# Binder replacements on the surface of YbeY

The binder covers a stretch of exposed strands, with neighbouring loops and helices, on the endoribonuclease YbeY from Anaerolineaceae. This surface mixes hydrophobic patches with acidic side chains and a cluster of histidines. The starting design is a helical minibinder of 75 residues.

Target sequence: MIDIIYSANLKSQLNATLFERRIFLAQQLLGLDEEIITVKVCDDEEMHALNKMYRDIDDTTDVLSFNLDFDDPGQKQLVLGDIIISLIRANQQAIENEHSLEDEMTLLAIHGLLHLMGHDHALKKEKQIMFSLQENIYQQVVSGDYES

Starting binder: MRERYEPEAEELVRRIAGAPVGADKYARRFARYLLEEGLIDSEEEAEEVVDEVLEEYRRRRERIDFRDVDIRVRP

Computed backbone of the complex, before any changes:
């Protein structure tokens, strides 16, 4: 189960219906149906504060993921973690990468999901595996836009 | 507030209060579990549980050196 939260007024600054549908499809493709995940869309001020607090970096970034790995009460589902995405940085990167804001937000959400699953990109082989999977999931998700 | 909970529940509250983004959601799931198990008796008590967890959440964020060693952050 993925819950998606928007900081005040940000939900209206993207096609939230498309973004949420894409995240739910990515969840299914990655086999994360039984895990509990929270995704938040925020501004750069909130991202900056979290990046400084948890990484000791006095700057904003595009996405952070936080592995939590604790059992929900009654041991029904694992709380896997939290993902937070800066809409401001995503918009800048969408322009630079010449695709839509929703496309960039989708890539960043998938990136965060893969981190929560234990993927990383510190090592060359890890990076190749993670980014290959990221691209594969992304292509399937954006192909799904035309089914409704 | 903490006197209300067994040691195992105190650890769960700590884990929930440590969540950078989803603490409210996780606190509400915890309160619902307590209500369903009969460990609390009313929706009013469930809201008190949520308020207590979120107070702990806010207290943790006000510390100068806030870290939870059980959380791994990745960009």
């Amino acid at each position: 189960m993925i819950d998606i939260i928007y900081s005040a007024n940000l939900k209206s600054q993207l096609n939230a219906t498309l973004f949420e549908r894409r995240i739910f499809l990515a969840q299914q493709l990655l086999g994360l149906d039984e895990e509990i995940i929270t995704v938040k869309v925020c501004d750069d001020e909130e991202m900056h504060a979290l990046n400084k607090m948890y990484r000791d970096i006095d700057d904003t970034t595009d996405v952070l993921s936080f592995n939590l790995d604790f059992d929900d009460p009654g041991q029904k589902q694992l709380v896997l973690g939290d993902i937070i995405i800066s809409l401001i940085r995503a918009n800048q990167q969408a322009i630079e990468n010449e695709h839509s804001l929703e496309d960039e937000m989708t890539l960043l959400a998938i990136h965060g999901l893969l981190h929560l699953m234990g993927h990383d990109h510190a090592l060359k082989k890890e990076k190749q595996i993670m980014f290959s999977l990221q691209e594969n999931i992304y292509q399937q998700v954006v192909s799904g836009d035309y089914e409704s | 507030m903490r006197e209300r909970y067994e040691p195992e529940a105190e650890e769960l509250v700590r884990r929930i209060a440590g969540a950078p983004v989803g603490a409210d959601k996780y606190a509400r799931r915890f309160a619902r579990y307590l209500l369903e198990e009969g460990l609390i008796d009313s929706e009013e008590e469930a809201e008190e549980v949520v308020d207590e967890v979120l107070e702990e959440y806010r207290r943790r964020r006000e510390r100068i050196d806030f870290r939870d060693v059980d959380i791994r952050v990745r960009p």

All structures and binding verdicts here are computed, and none has been checked by experiment. Each trial is compared with the parent sequence, the best design up to that point.

## 1. R15Y+R29Q

Predicted binding with R15Y+R29Q worsens sharply. In the parent sequence, R15 in helix 1 hydrogen-bonds to the backbone of target L68 and D69, while R29 in helix 2 forms a salt bridge with target D72. The variant cannot be placed reliably, so losing these polar links is only a possible cause.

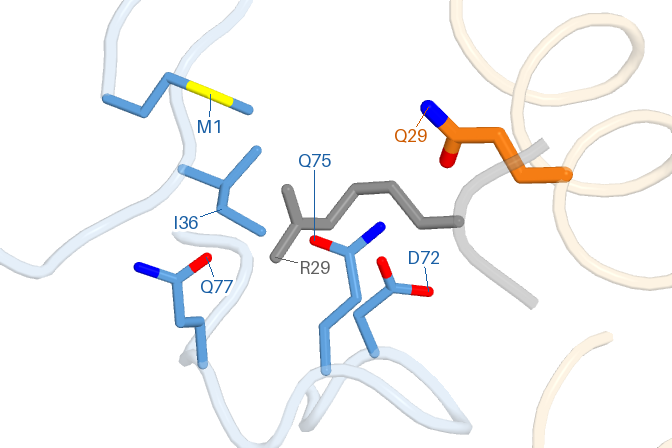
R29Q near target M1, I36, D72 and Q77, with the old side chain gray, the new one orange and target residues blue. Here and below, any dashes link polar atoms that lie close in one sampled model; the text goes by what most predictions agree on, which may be fewer bonds.

## 2. L12W+R72E

The verdict on L12W+R72E is destabilizing for predicted binding. In helix 1, L12 rests against target F70 and P73, whereas the bulkier W12 keeps only P73. In the binder's tail, E72 loses the backbone pairing R72 has with target N67. Either loss could be responsible.

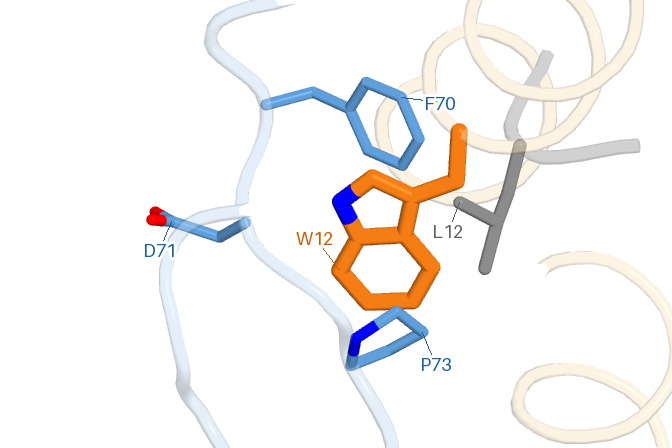
L12W beside target F70, D71 and P73.

## 3. Y26H

The Y26H form of the binder is expected to grip the target less tightly. Y26, in helix 2, lies against target I36, L68, F70 and V79 and hydrogen-bonds to target T38 and D82. Histidine retains only F70 and D82. The larger tyrosine probably suits this site by covering hydrophobic surface while its hydroxyl reaches polar partners.

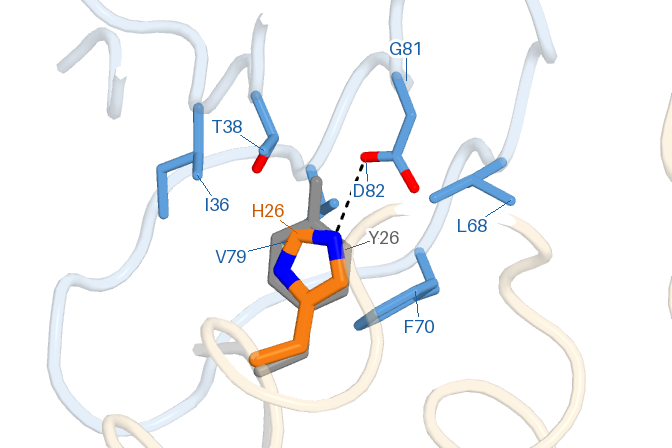
Y26H among target I36, T38, L68, F70, V79 and D82.

## 4. R15N+K25F

With R15N+K25F, binding to the target rises, per model. In helix 2, K25 only grazes target D3, but F25 settles against target M1, D3 and I36. N15 stays on target F70 while giving up the arginine's hydrogen bonds. Added hydrophobic contact plausibly explains the gain, although neither replacement is isolated. Both enter the parent sequence.

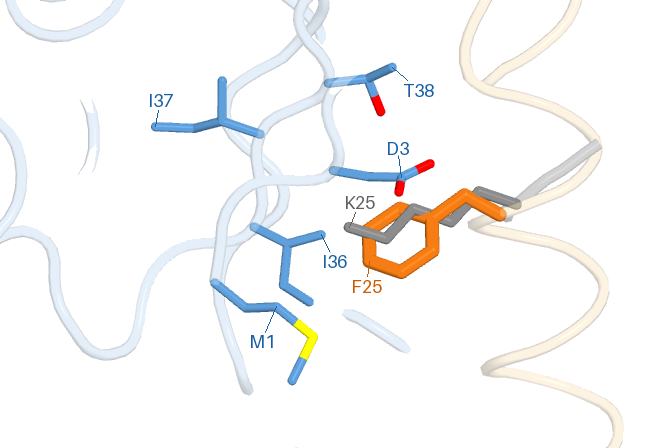
K25F beside target M1, D3 and I36.

## 5. F66A+V73H

Predicted binding with F66A+V73H holds, and the parent sequence stays unchanged. In the binder's tail, A66 loses the phenylalanine's contact with target M53 but still meets target Y54. H73, like the valine, touches target R55 and bonds through its backbone to target H115, though it leaves target L64. These losses appear tolerable in combination.

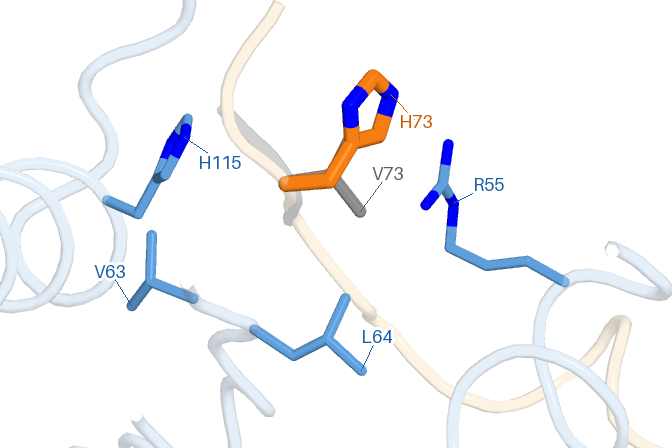
V73H near target R55, L64 and H115.

## 6. F66W

The computed verdict on F66W is destabilizing for binding. Either ring contacts target M53 and Y54, but elsewhere binder G18 and V69 lose their contacts with target Y54. Since alanine is tolerated here alongside V73H, the likelier problem is extra bulk disturbing neighbouring residues.

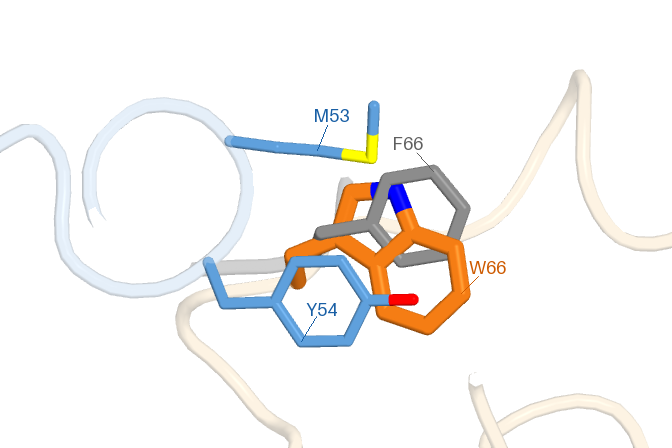
F66W against target M53 and Y54.

## 7. F30Y

The F30Y form is predicted to grip the target about as tightly, and is not retained. Both rings at this helix 2 position lean on target P73, and the added hydroxyl finds no target partner.

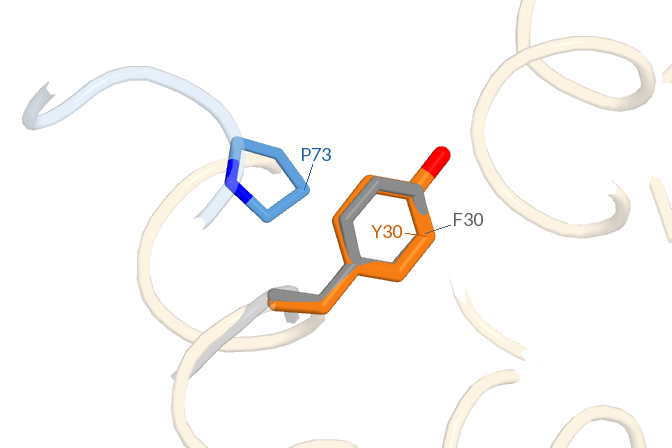
F30Y next to target P73.

## 8. F25A+R29F

With F25A+R29F, modelled binding to the target drops. A25 no longer reaches target M1 or I36. F29 touches both, but cannot reproduce the arginine's salt bridge to target D72 or its hydrogen bonds to target Q75 and Q77. Moving the ring one helical turn apparently fails to compensate for the combined losses.

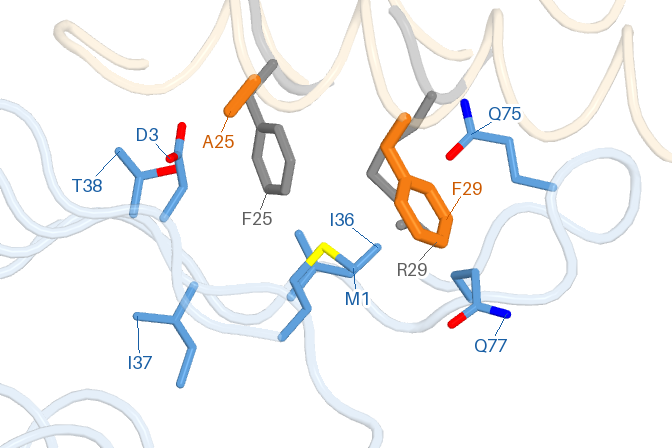
F25A+R29F near target M1, D3, I36 and Q77.

## 9. E36K+D70E

Computed binding with E36K+D70E holds, and neither replacement is kept. E36, in helix 2, only brushes target Q75, and K36 has no lasting contact. In the tail, E70 loses the backbone pairing of D70 with target N67. The contacts do not explain why this costs so little.

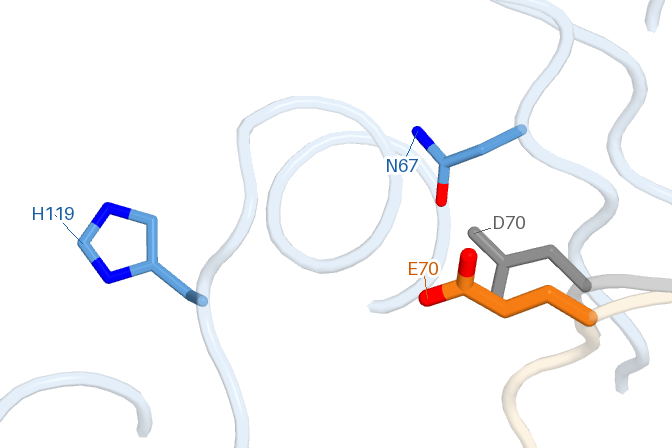
D70E near target N67 and H119.

## 10. R29I+R61I

R29I+R61I is predicted to be destabilizing for binding. I29 sits against target M1 and I36 but lacks the salt bridge to target D72. In helix 3, I61 gives up the hydrogen bond from R61 to target Y54. Isoleucine's side chain can supply neither polar interaction, and either loss may matter.

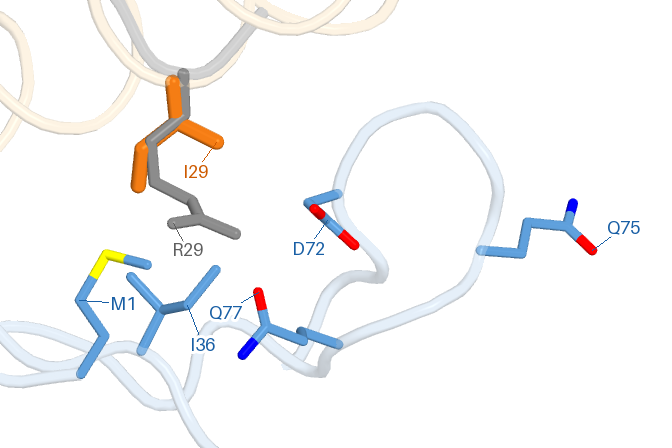
R29I near target M1, I36, D72 and Q77.

## 11. G18L

The G18L form is expected to grip the target more tightly, and becomes the parent sequence. In the loop between helices 1 and 2, leucine keeps glycine's backbone hydrogen bond to target Y54. Nearby, binder P20 gains contact with target D82, while the tail loses some polar links. The contacts offer no clear explanation, though leucine may steady the loop by limiting its flexibility.

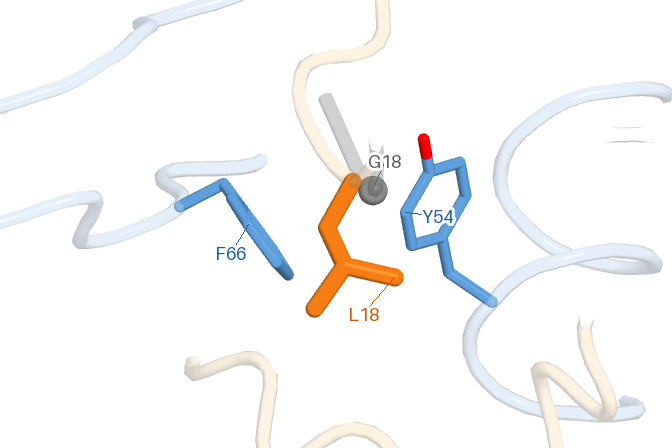
G18L beside target Y54 and F66.

## 12. V21A+P75A

With V21A+P75A, binding rises, per model, and both replacements are carried forward. In the binder's loop, A21 keeps contact with target K40 and a backbone bond to target D82, but leaves target I84. At the binder's C-terminus, P75 scarcely reaches target H121, whereas the A75 backbone hydrogen-bonds to target H111, H115 and H121. Removing the proline ring may let the terminus fit these histidines, but V21A could also contribute.

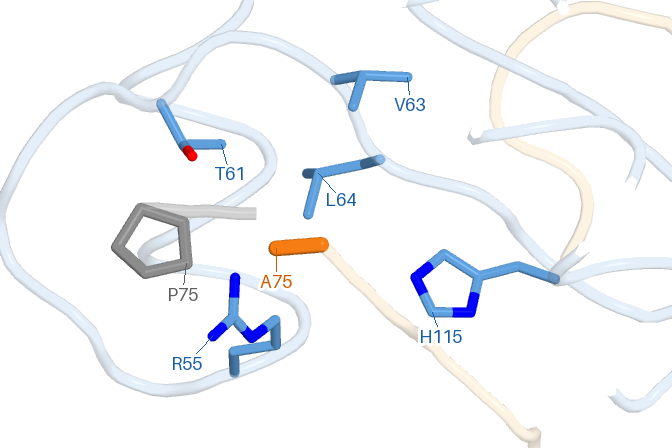
P75A near target R55, T61, V63, L64 and H115, with the old binder laid onto the new pose.

## 13. G22S+I71L

Predicted binding with G22S+I71L worsens. At the start of helix 2, S22 adds contact with target T38 and a side-chain hydrogen bond to target D82. Binder Y26, however, loses its hold on target T38 and L68, perhaps because serine crowds it. Tail residue 71 also shifts from target F66 to target Y54, so the cause is unresolved.

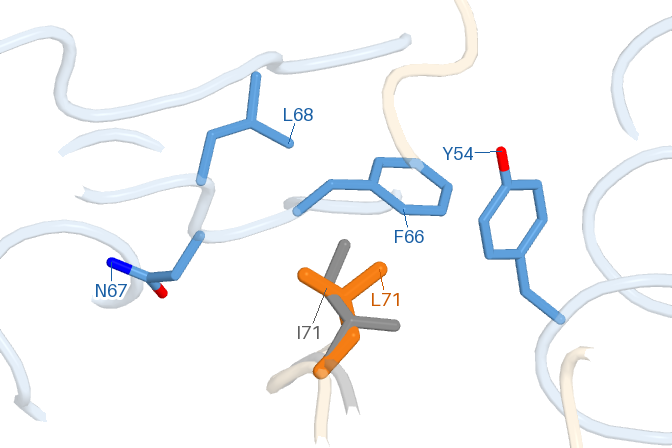
I71L near target Y54, F66, N67 and L68.

## 14. A21Q+R29K

The verdict on A21Q+R29K is strongly destabilizing for predicted binding. In the parent sequence, A21 sits against target K40 and R29 engages target I36, D72 and Q77. No dependable bound structure emerges for the variant. Glutamine may crowd the loop, or lysine may lack arginine's hydrogen-bonding geometry despite sharing its charge.

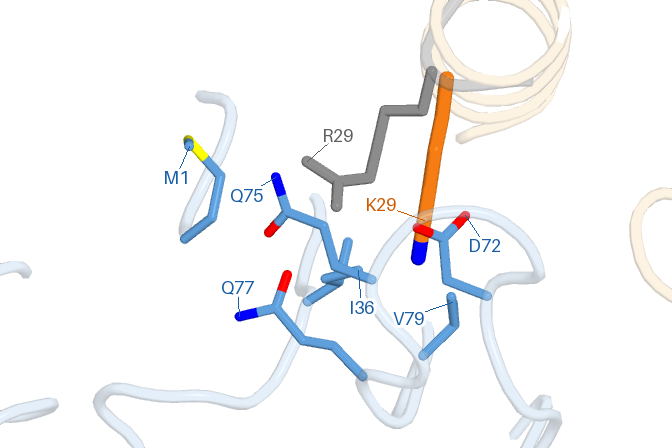
R29K near target I36, D72 and Q77, with the variant laid onto the earlier design's pose.

## 15. G22S+R72K

The G22S+R72K form is predicted to grip the target far less tightly. S22 again meets target T38 and D82, and binder Y26 again loses target T38 and L68, now with its bond to the target G81 backbone as well. K72 keeps the backbone pairing with target N67 but loses arginine's hydrogen bonds to target N67, H115 and H119. Either disturbance could contribute.

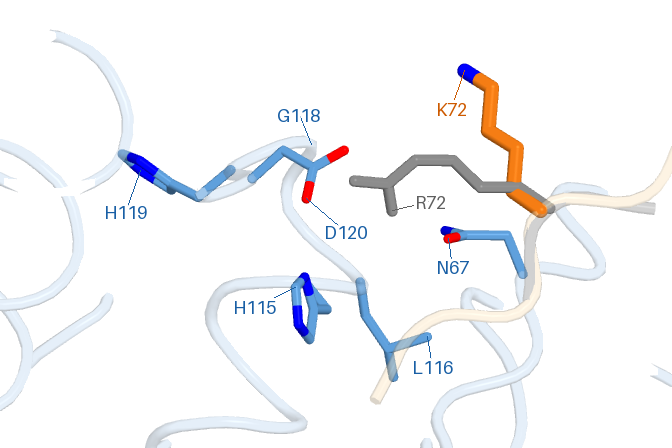
R72K beside target N67, H115, G118 and H119.

## 16. A19F+F25R

With A19F+F25R, modelled binding drops steeply. In the parent sequence, loop residue A19 touches target L68 and F25 covers target M1, D3 and I36. The variant's placement is too uncertain to assign contacts. Crowding in the loop and loss of the aromatic cover are both plausible causes.

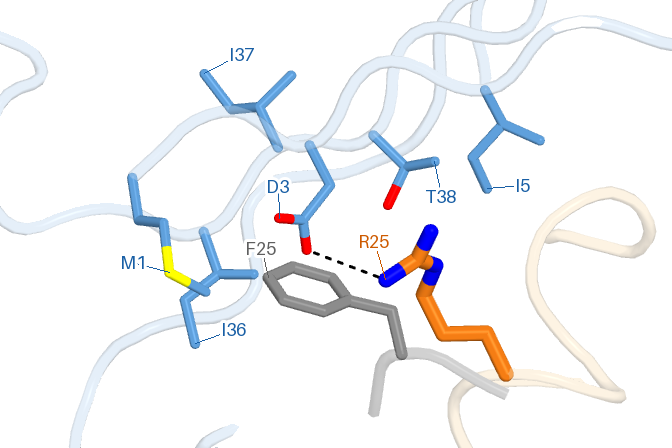
F25R near target M1, D3, I5 and I36.

## 17. R72K

Predicted binding with R72K alone holds, and the parent sequence keeps arginine. Lysine again drops the side-chain hydrogen bonds while preserving backbone pairing with target N67. Binder R74 gains bonds to target N67 and H115, possibly compensating. This points to G22S, alone or in combination with R72K, as the source of the large loss in trial 15.

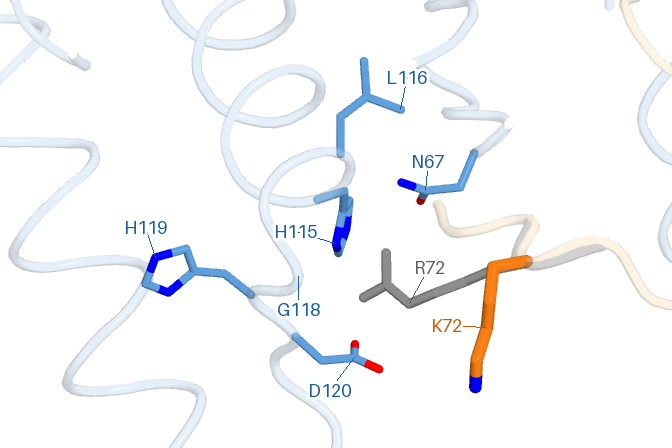
R72K among target N67, H115, G118, H119 and D120.

## The resulting design

The best design comes from trial 12 and carries R15N+G18L+V21A+K25F+P75A. It is predicted to bind far better than the starting design, with a confidently modelled interface.

Final binder: MRERYEPEAEELVRNIALAPAGADFYARRFARYLLEEGLIDSEEEAEEVVDEVLEEYRRRRERIDFRDVDIRVRA

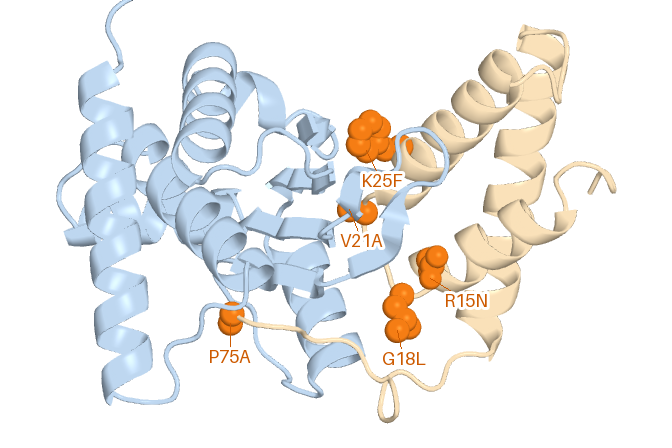
The final complex, with the target pale blue, the binder pale orange and side chains that differ from the start as orange spheres.

## What the predictions favor on this target

Binder helix 2 carries much of the interface. The predictions favor tyrosine over histidine at 26, where it joins hydrophobic packing to hydrogen bonds with target T38 and D82. They also favor phenylalanine at 25, over target M1 and I36, and arginine at 29, facing target D72. Every variant that removes F25 or R29 fares worse, although each includes a second replacement.

In the preceding binder loop, leucine is favored over glycine at 18, and P20 nestles against target Y54 and F66. Paired trials suggest keeping binder positions 19, 21 and 22 small, with the backbones of A21 and G22 bonding to target D82.

The binder's tail relies largely on backbone hydrogen bonds to target S65, N67 and the histidines. Arginine or lysine serves at 72, and alanine at 75 is favored together with V21A. The predictions argue against tryptophan at binder position 66 and, less directly, against serine at 22, glutamate at 72, or trading the polar contacts of R29 for hydrophobic ones.